# Nanobody variants against a betaproteobacterial ATPase

The target was an ATPase with chaperone activity from Betaproteobacteria, possibly a single domain of it.

Target sequence: MSDEYQIEIPQSFMVLYVDPGRHKPNAPREVVASRYELCEDMADMLTEHARDMSFRLDMTEMDVLVRCLQGLKADAEAVTEKEAEWVIRRLAELLDWALPDFAVVE

Starting nanobody: QVQLVESGGGLVQAGGSLRLSCAASGFTPALFIYAWFRRAPGKEREFVAAIHTVFGETFYTDSVKGRFTISRDHAKNTVSLQMNSLRPEDTAVYYCAAGRLSSTRDSDYDYWGQGTRVTVSA

Modelled complex:
Amino acid sequence: MSDEYQIEIPQSFMVLYVDPGRHKPNAPREVVASRYELCEDMADMLTEHARDMSFRLDMTEMDVLVRCLQGLKADAEAVTEKEAEWVIRRLAELLDWALPDFAVVE
Amino acid sequence: QVQLVESGGGLVQAGGSLRLSCAASGFTPALFIYAWFRRAPGKEREFVAAIHTVFGETFYTDSVKGRFTISRDHAKNTVSLQMNSLRPEDTAVYYCAAGRLSSTRDSDYDYWGQGTRVTVSA
């Protein structure tokens, strides 16, 4: 029996799976939940290295987040572009760093 | 489940070059570290190089710095080890490994390939 029931998925993640002009996700709940868990785990696992780079390499917090985003986008099989951007925002939240402004600025 | 398959080993003369490849399949989230280890005859497995696939940072044991280059091809999901200026002491079975955090200890890596043999003749 799976322990994946009733994962509360943040609205910020749910919207990645809603087509423009629609209200419902474009994928089954279990699929969206598994993508959310993947992205949350990725953000969580990146925190320690991000802190280390910022401290050790004297990089600004924004520079670290940008480099991380570029790395995630380069791995197209792992996450979609929107998922990569979500991961970086979540990473910034976990680190208590300023929220990056990449995808929202046109 | 991650599976790692090494290739590119062989016989080469000292001063020569080889490029090892590690094909990864069965991607698992948060396996951000790919590493190469090697085991020379009669010796324990030792760390050679690692790469953080997201941040791109690389790490090398001292004896290979400047001669070996680890890299990743995101499109093919492969990790390579370019070995230049090879020496007889580089003779070993080379193993690809994957894990969550960088380390020089083989026990900190979760997945391992079968190994590829490199022989450097004098």
């Amino acid at each position: 029996m799976s322990d994946e029931y009733q994962i509360e998925i943040p609205q910020s993640f749910m919207v990645l799976y809603v087509d423009p002009g629609r209200h419902k996700p474009n994928a089954p709940r279990e699929v969206v939940a598994s993508r959310y868990e993947l992205c949350e785990d990725m953000a969580d696992m990146l925190t320690e290295h991000a802190r280390d780079m910022s401290f050790r390499l004297d990089m600004t917090e924004m520079d670290v987040l940008v480099r991380c985003l570029q790395g995630l986008k380069a791995d197209a099989e792992a996450v979609t572009e929107k998922e990569a951007e979500w991961v970086i925002r979540r990473l910034a939240e976990l680190l208590d760093w300023a929220l990056p402004d990449f995808a929202v600025v046109e | 489940q991650v599976q790692l398959v090494e290739s590119g080993g062989g016989l080469v003369q000292a001063g020569g070059s080889l490029r090892l490849s590690c094909a990864a399949s069965g991607f698992t989230p948060a396996l951000f570290i790919y590493a190469w280890f090697r085991r020379a005859p009669g010796k324990e497995r030792e760390f050679v190089a690692a790469i953080h696939t997201v941040f791109g940072e690389t790490f090398y044991t001292d004896s290979v710095k400047g001669r070996f280059t680890i890299s990743r091809d995101h499109a093919k999901n492969t990790v390579s080890l370019q070995m230049n200026s090879l020496r007889p002491e580089d003779t070993a079975v080379y193993y690809c490994a994957a894990g969550r955090l960088s380390s020089t200890r083989d026990s900190d890596y979760d997945y391992w390939g079968q190994g590829t043999r490199v022989t450097v003749s004098a």

Every structure and binding outcome here came from prediction, and none was measured.

## CDR2 and CDR1 against the target helices

With p.His52Asn in the nanobody's CDR2 (numbered sequentially along the chain), binding was predicted to weaken sharply relative to the start. His52 had rested against target His49, and the variant could not be placed reliably on the target. The smaller amide may have been a poor substitute for the imidazole ring.

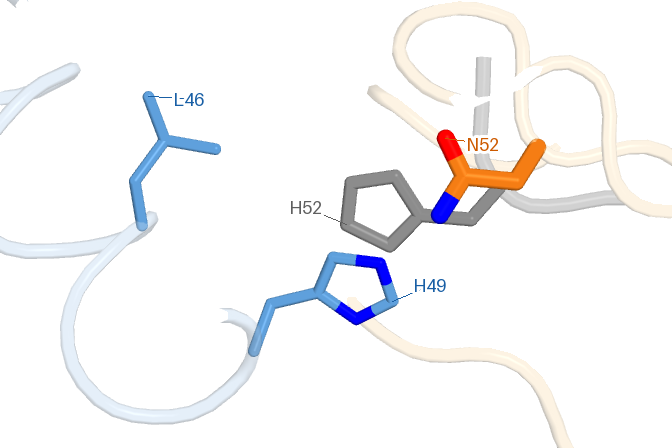
The p.His52Asn substitution, with the old side chain in gray, the new one in orange, and target Leu46 and His49 in blue. Throughout, dashed lines are the polar contacts of just the one model drawn; the text follows the consensus of the predictions, so the two can differ.

The p.Phe32Tyr variant was expected to bind far less avidly than the starting design, still the current lead. In CDR1, Phe32 had lain against target Met42, Met45 and Leu46. No convincing complex emerged with tyrosine, perhaps because its hydroxyl found neither room nor a hydrogen-bond partner on this greasy patch.

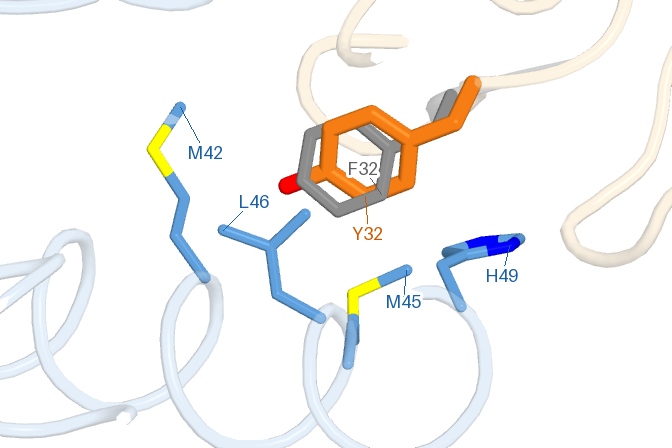
The p.Phe32Tyr substitution beside target Met42, Met45, Leu46 and His49.

The computed outcome of p.Ala30Gly was essentially no change, and it was not kept. Binder Ala30 had grazed target Asp41, Met42 and Met45, whereas glycine brushed only Met45. Elsewhere, binder Phe27 gained contact with target Leu38, and binder Arg100 lost its salt bridge to target Asp41. The alanine methyl apparently contributed little.

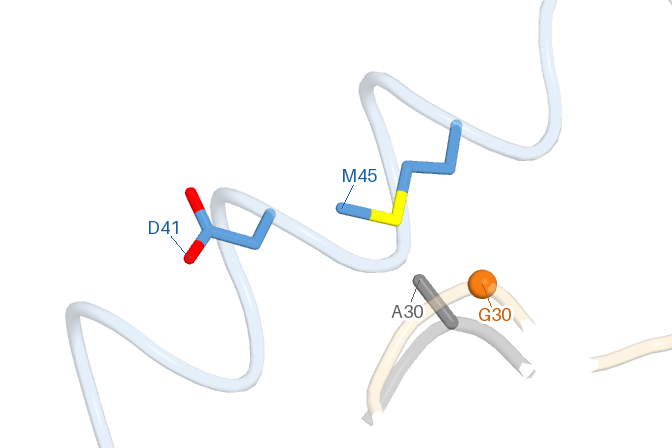
The p.Ala30Gly substitution near target Asp41 and Met45.

Carrying p.Pro29Tyr, the nanobody was predicted to be a weaker binder than the current lead. Pro29 had leaned on target Leu38, and the variant's placement was uncertain. Proline may have held CDR1 in shape, or tyrosine may have been too bulky.

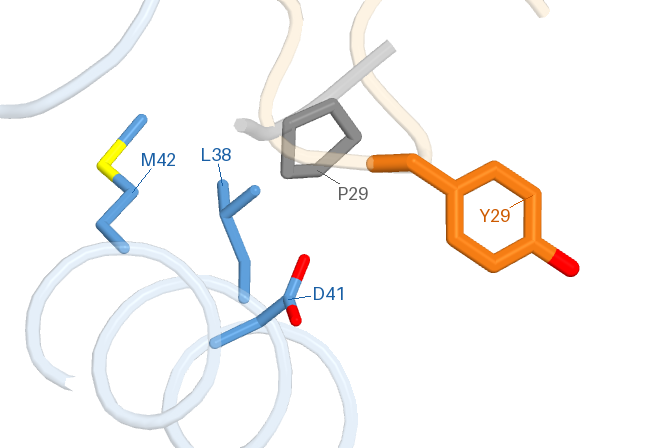
The p.Pro29Tyr substitution with target Leu38, Asp41 and Met42.

When p.Ala30Leu/p.Gly56Glu was introduced, modelled binding improved, and this design became the current lead. Binder Leu30 settled against target Leu38, Asp41, Met42 and Met45, covering a helical surface that alanine had scarcely reached. In CDR2, Glu56 only skimmed target Arg67, as glycine had. Binder Glu57 gained packing against target His49, while binder Arg100 lost its salt bridge to target Asp41. Leucine's added hydrophobic contact seemed the likelier source of the gain, but neither substitution was tried alone.

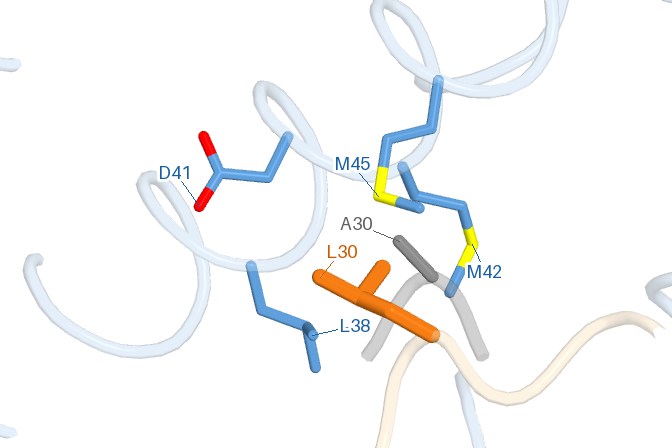
The p.Ala30Leu substitution with target Leu38, Asp41, Met42 and Met45.

The p.Phe32Tyr/p.Arg100Asn variant was predicted to bind far less avidly than the new lead. Binder Phe32 had covered target Met42, Met45 and Leu46, with Arg100 of CDR3 also against Met45, and the variant had no dependable binding mode. Tyr32 had already been costly alone, so the effect of Asn100 could not be judged.

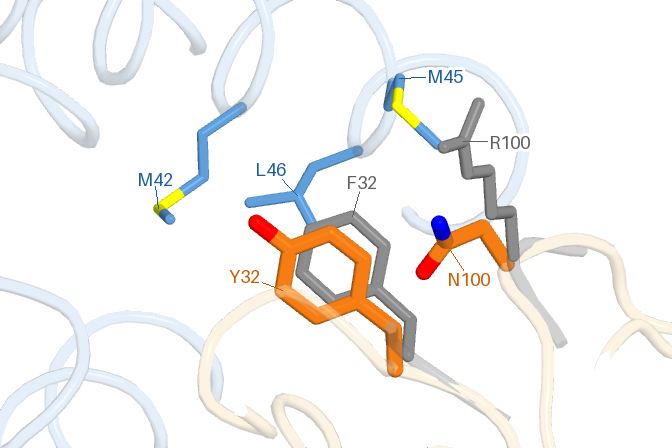
The p.Phe32Tyr/p.Arg100Asn variant laid onto the earlier design's pose, with target Met42, Met45 and Leu46.

## Along CDR1 and CDR3

For predicted engagement of the target, p.Phe27His made no real difference, and the lead stood. Binder Phe27 had touched target Glu77 and Ala78, and histidine kept only Glu77. Binder Glu57 picked up target Met53, while binder Phe32 let go of target Met42. This part of CDR1 seemed to tolerate a smaller, more polar ring.

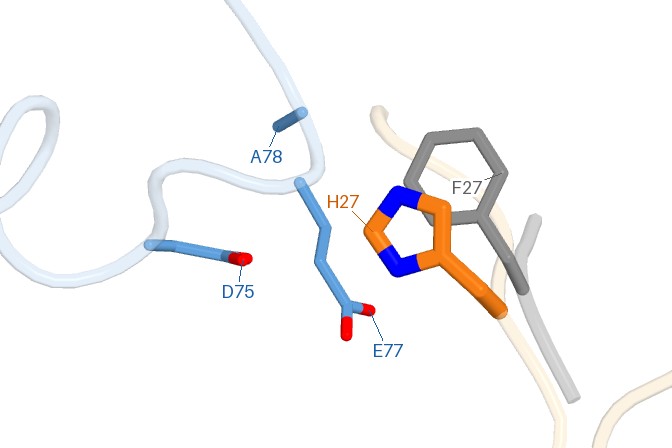
The p.Phe27His substitution near target Asp75, Glu77 and Ala78.

Carrying p.Ser107Asp, the nanobody was expected to bind much like the current lead, which was retained. Neither side chain at this CDR3 position made lasting contact with the target, so the added charge presumably had little to act on.

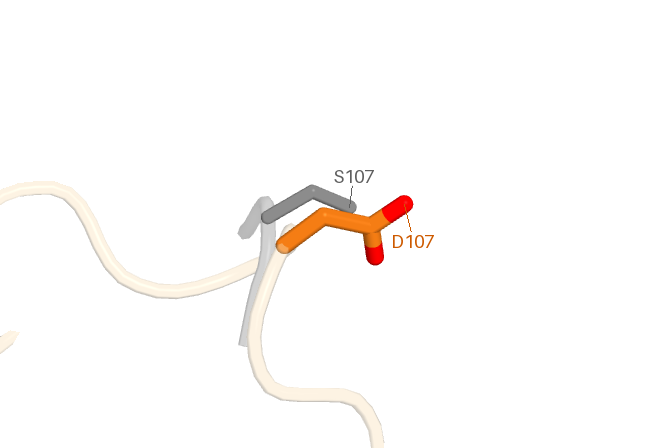
The p.Ser107Asp substitution, with no target residue close enough to draw.

Introducing p.Leu30Phe/p.Leu101Ile greatly weakened predicted binding. Binder Leu30 had fitted against target Leu38, Asp41, Met42 and Met45, whereas binder Leu101 had merely grazed Met45. The variant gave no trustworthy complex. A rigid ring crowding the leucine site was a plausible cause, though the β-branched isoleucine could also have disturbed CDR3.

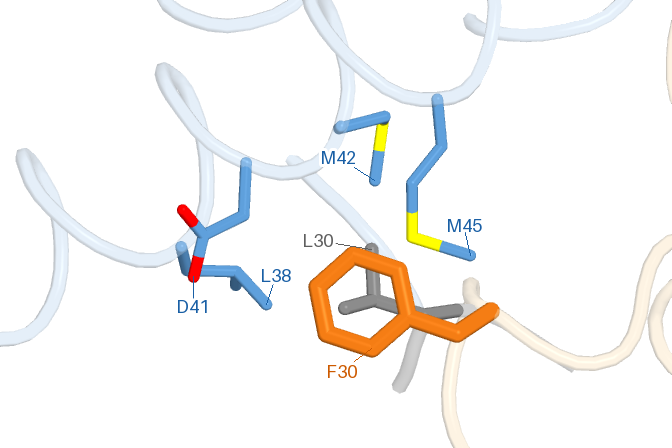
The p.Leu30Phe substitution with target Leu38, Asp41, Met42 and Met45.

The p.Leu30Trp variant was computed to bind far less avidly than the current lead. Replacing that same leucine was enough by itself to leave the nanobody without a well-defined position. The surface between target Leu38 and Met45 appeared to accept a medium aliphatic side chain but not a broad indole.

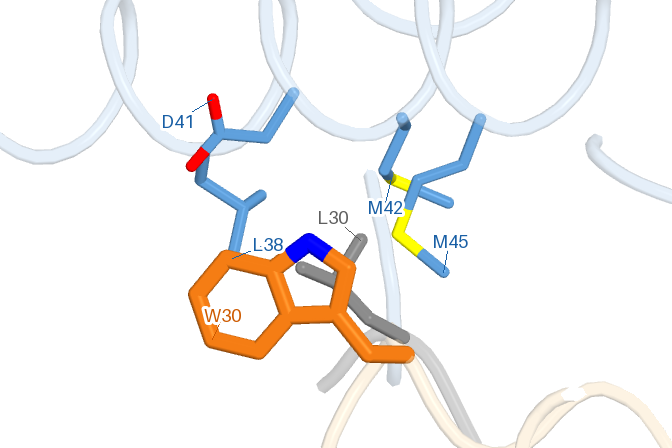
The p.Leu30Trp substitution beside target Leu38, Asp41, Met42 and Met45.

## The CDR2 contact patch and the surrounding loops

The modelled outcome of p.Phe55Met/p.Arg100Lys was a large loss. Binder Phe55 had nestled among target Leu46, His49, Ala50, Met53, Val64 and Cys68, with a backbone hydrogen bond to Arg67. Methionine kept that bond but no longer reached Leu46 or Val64, and binder Glu57 and Phe59 both lost hold of target His49. Binder Lys100 still lay against target Met45, as arginine had. The contacts pointed to the missing ring, although the pairing left that unproven.

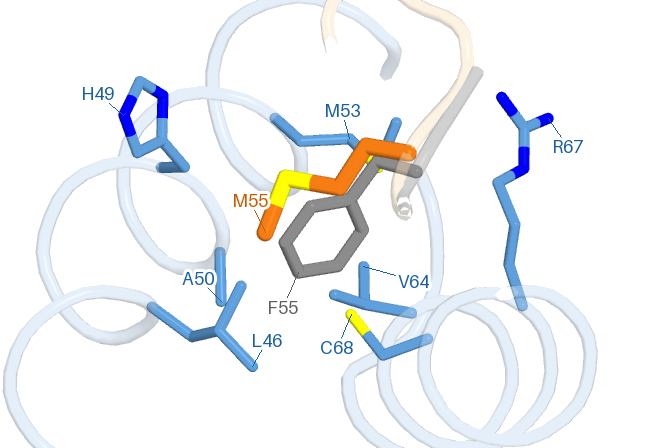
The p.Phe55Met substitution among target Leu46, His49, Ala50, Met53, Val64, Arg67 and Cys68.

Carrying p.Val54Asn, the nanobody was predicted to be a much weaker binder than the current lead. Val54 had sat against target Leu46, Cys68, Gly71 and Leu72, and no reliable arrangement emerged with asparagine. Burying an amide in such nonpolar surroundings would probably strip its water without supplying new hydrogen bonds.

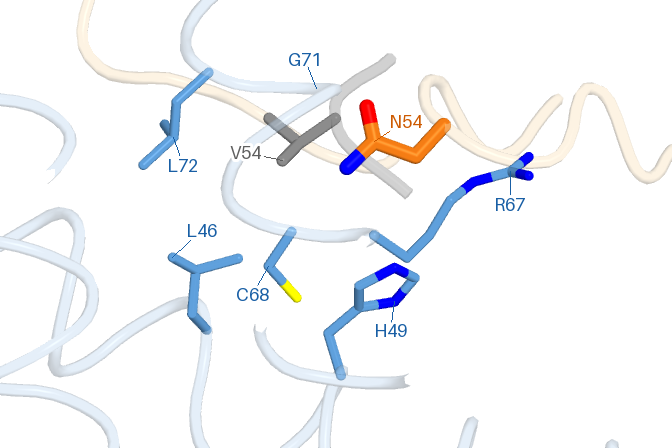
The p.Val54Asn substitution with target Leu46, Cys68, Gly71 and Leu72 among the residues drawn.

With p.Ser102Val introduced, computed binding improved, and the substitution was carried forward. In CDR3, Ser102 had made no persistent target contact, and valine just reached target His49. So light a touch hardly explained the gain, though valine might also have steadied the loop.

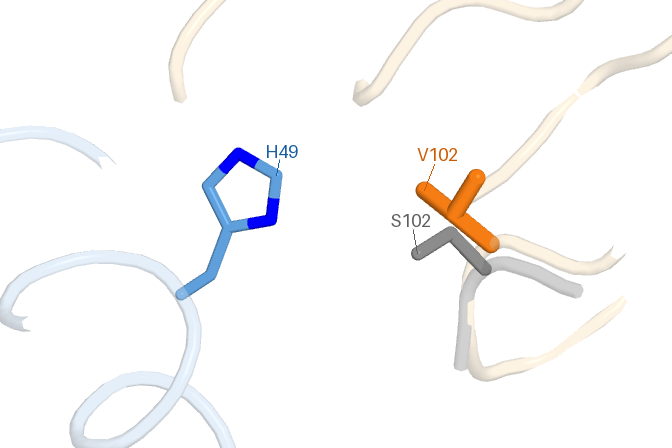
The p.Ser102Val substitution near target His49.

The p.Glu57Tyr/p.Phe59Tyr variant was expected to bind far less avidly than this new lead. Binder Glu57 had hydrogen-bonded to target His49, formed a salt bridge with Arg56 and touched Met53; tyrosine kept only the Met53 contact. Binder Phe59 had rested on target His49, whereas Tyr59 merely brushed target Asp52 and Arg56. Binder Phe55 also lost its contact with target Leu46 and its backbone bond to Arg67. Target His49 gained a hydrogen bond from binder His52 and packing from binder Leu101, evidently without compensating. Losing the carboxylate probably mattered, but the two substitutions were not separated.

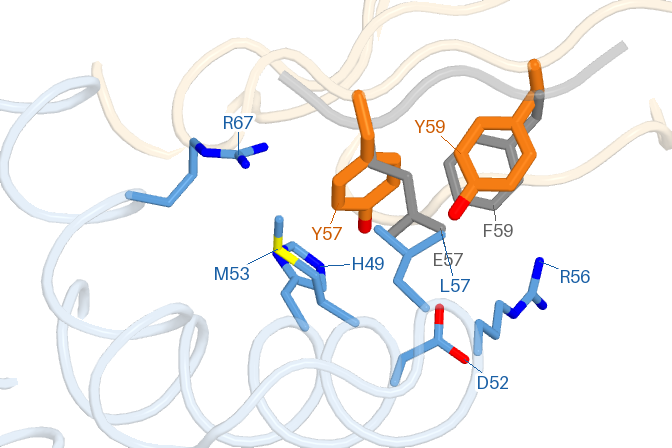
The p.Glu57Tyr/p.Phe59Tyr substitutions with target His49, Asp52, Met53, Arg56, Leu57 and Arg67.

The outcome of p.Phe27Lys/p.Phe55Asp for predicted engagement was a severe loss. Binder Phe27 had contacted target Glu77 and Ala78, and binder Phe55 had filled the largely hydrophobic site around target Ala50 and Val64. The variant could not be positioned with confidence. Burying a charge at position 55 seemed the greater liability, although Lys27 was never examined alone.

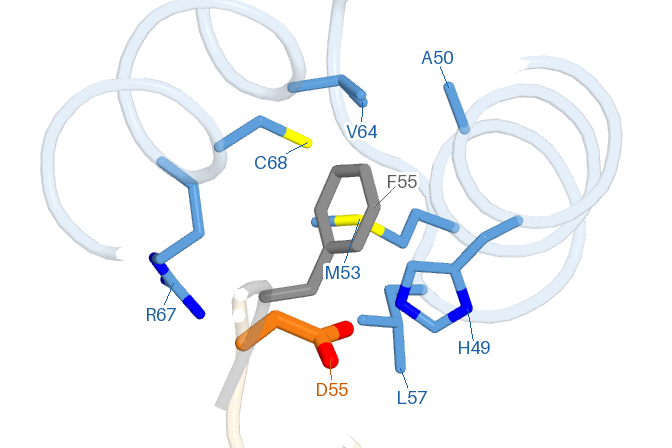
The p.Phe55Asp substitution among target His49, Ala50, Met53, Leu57, Val64, Arg67 and Cys68.

Carrying p.Leu101Lys, the nanobody was predicted to be a stronger binder, and it became the current lead. In the preceding lead, binder Leu101 had no consistent target contact, while lysine lightly touched target Glu48. Binder Phe27 meanwhile lost contact with target Ala78. A positive charge near the glutamate may have helped, but no salt bridge appeared, so that explanation remained tentative.

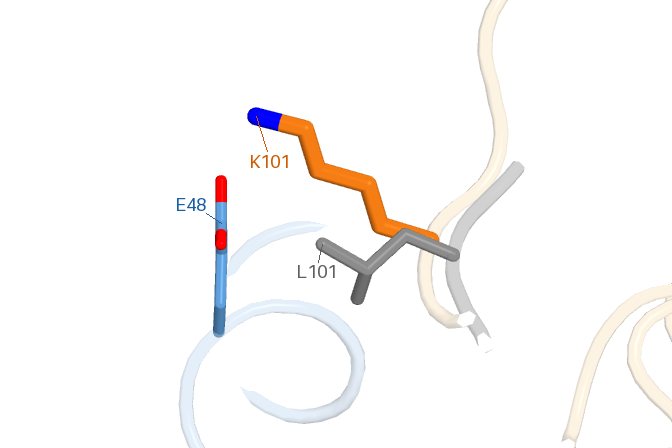
The p.Leu101Lys substitution near target Glu48.

When p.Phe32Tyr/p.Phe55Asn was introduced into that lead, modelled binding fell steeply. Both phenylalanines had occupied hydrophobic patches meeting at target Leu46, and no credible complex remained. Asparagine was unlikely to fill the space left by binder Phe55, but Tyr32 alone could have accounted for the loss.

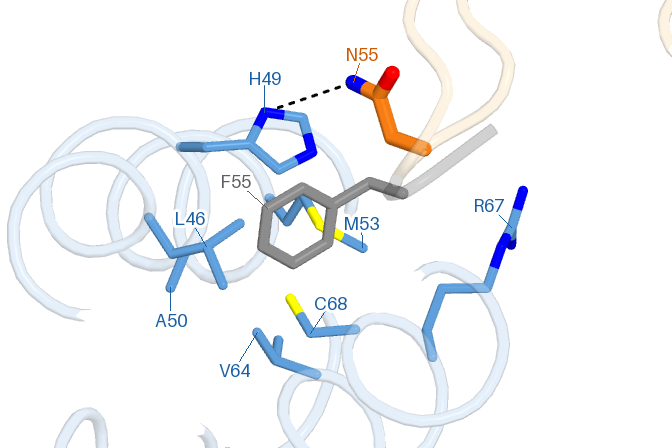
The p.Phe55Asn substitution among target Leu46, His49, Ala50, Met53, Val64, Arg67 and Cys68.

The p.Leu30Phe/p.Phe55Trp variant was predicted to bind far less avidly than the current lead. Binder Leu30 had fitted beside target Leu38 and Met42, and binder Phe55 between target His49 and Cys68. Enlarging both left the binding mode unresolved, perhaps through crowding. Because Phe30 had already appeared in a poorly ranked design, tryptophan could not be singled out.

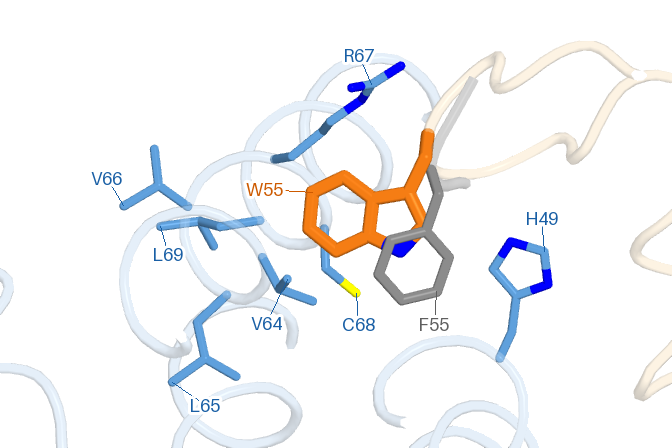
The p.Phe55Trp substitution, with the variant laid onto the earlier design's pose, beside target His49 and Val64 through Leu69.

## The whole interface

The best design overall carried p.Ala30Leu/p.Gly56Glu/p.Leu101Lys/p.Ser102Val. It was predicted to bind far better than the start, with moderate confidence in the modelled interface.

Final nanobody: QVQLVESGGGLVQAGGSLRLSCAASGFTPLLFIYAWFRRAPGKEREFVAAIHTVFEETFYTDSVKGRFTISRDHAKNTVSLQMNSLRPEDTAVYYCAAGRKVSTRDSDYDYWGQGTRVTVSA

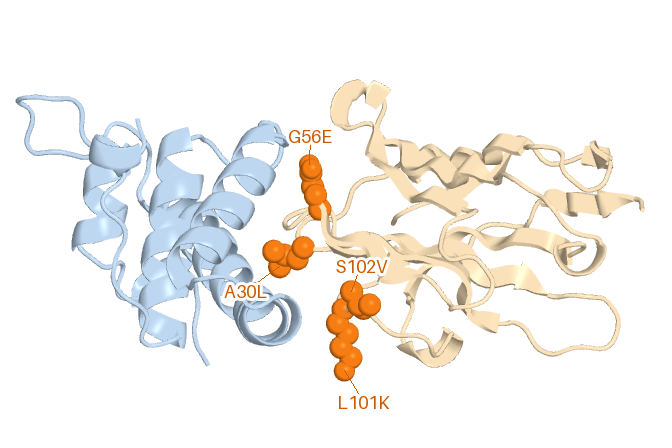
The final complex, with the target in pale blue, the binder in pale orange and side chains that differ from the start as orange spheres.

The predictions favored a nonpolar core against the target's helices. In CDR1, that meant leucine at 30 and phenylalanine at 32, covering target Leu38, Met42, Met45 and Leu46, with Pro29 retained nearby. In CDR2, it meant a compact valine at 54 against target Leu46, Cys68 and Leu72, and phenylalanine at 55 reaching from target Leu46 to Val64.

Around that core, the favored design set binder His52, Glu57 and Phe59 against target His49, with Glu57 also paired to target Arg56. Binder residues 55 and 56 made backbone hydrogen bonds to target Arg67, and binder Arg100 lay on target Met45. Framework Arg72 formed a salt bridge with target Asp75 and framework His74 touched target Ala74, though neither was varied. In CDR3, lysine at 101 and valine at 102 were preferred despite scant contact.

The predictions argued against added polarity at binder positions 32 and 54, asparagine at 52, and large rings at 29 and 30. Replacing binder Phe55 or Glu57 also looked unfavorable, although that evidence came only from paired substitutions.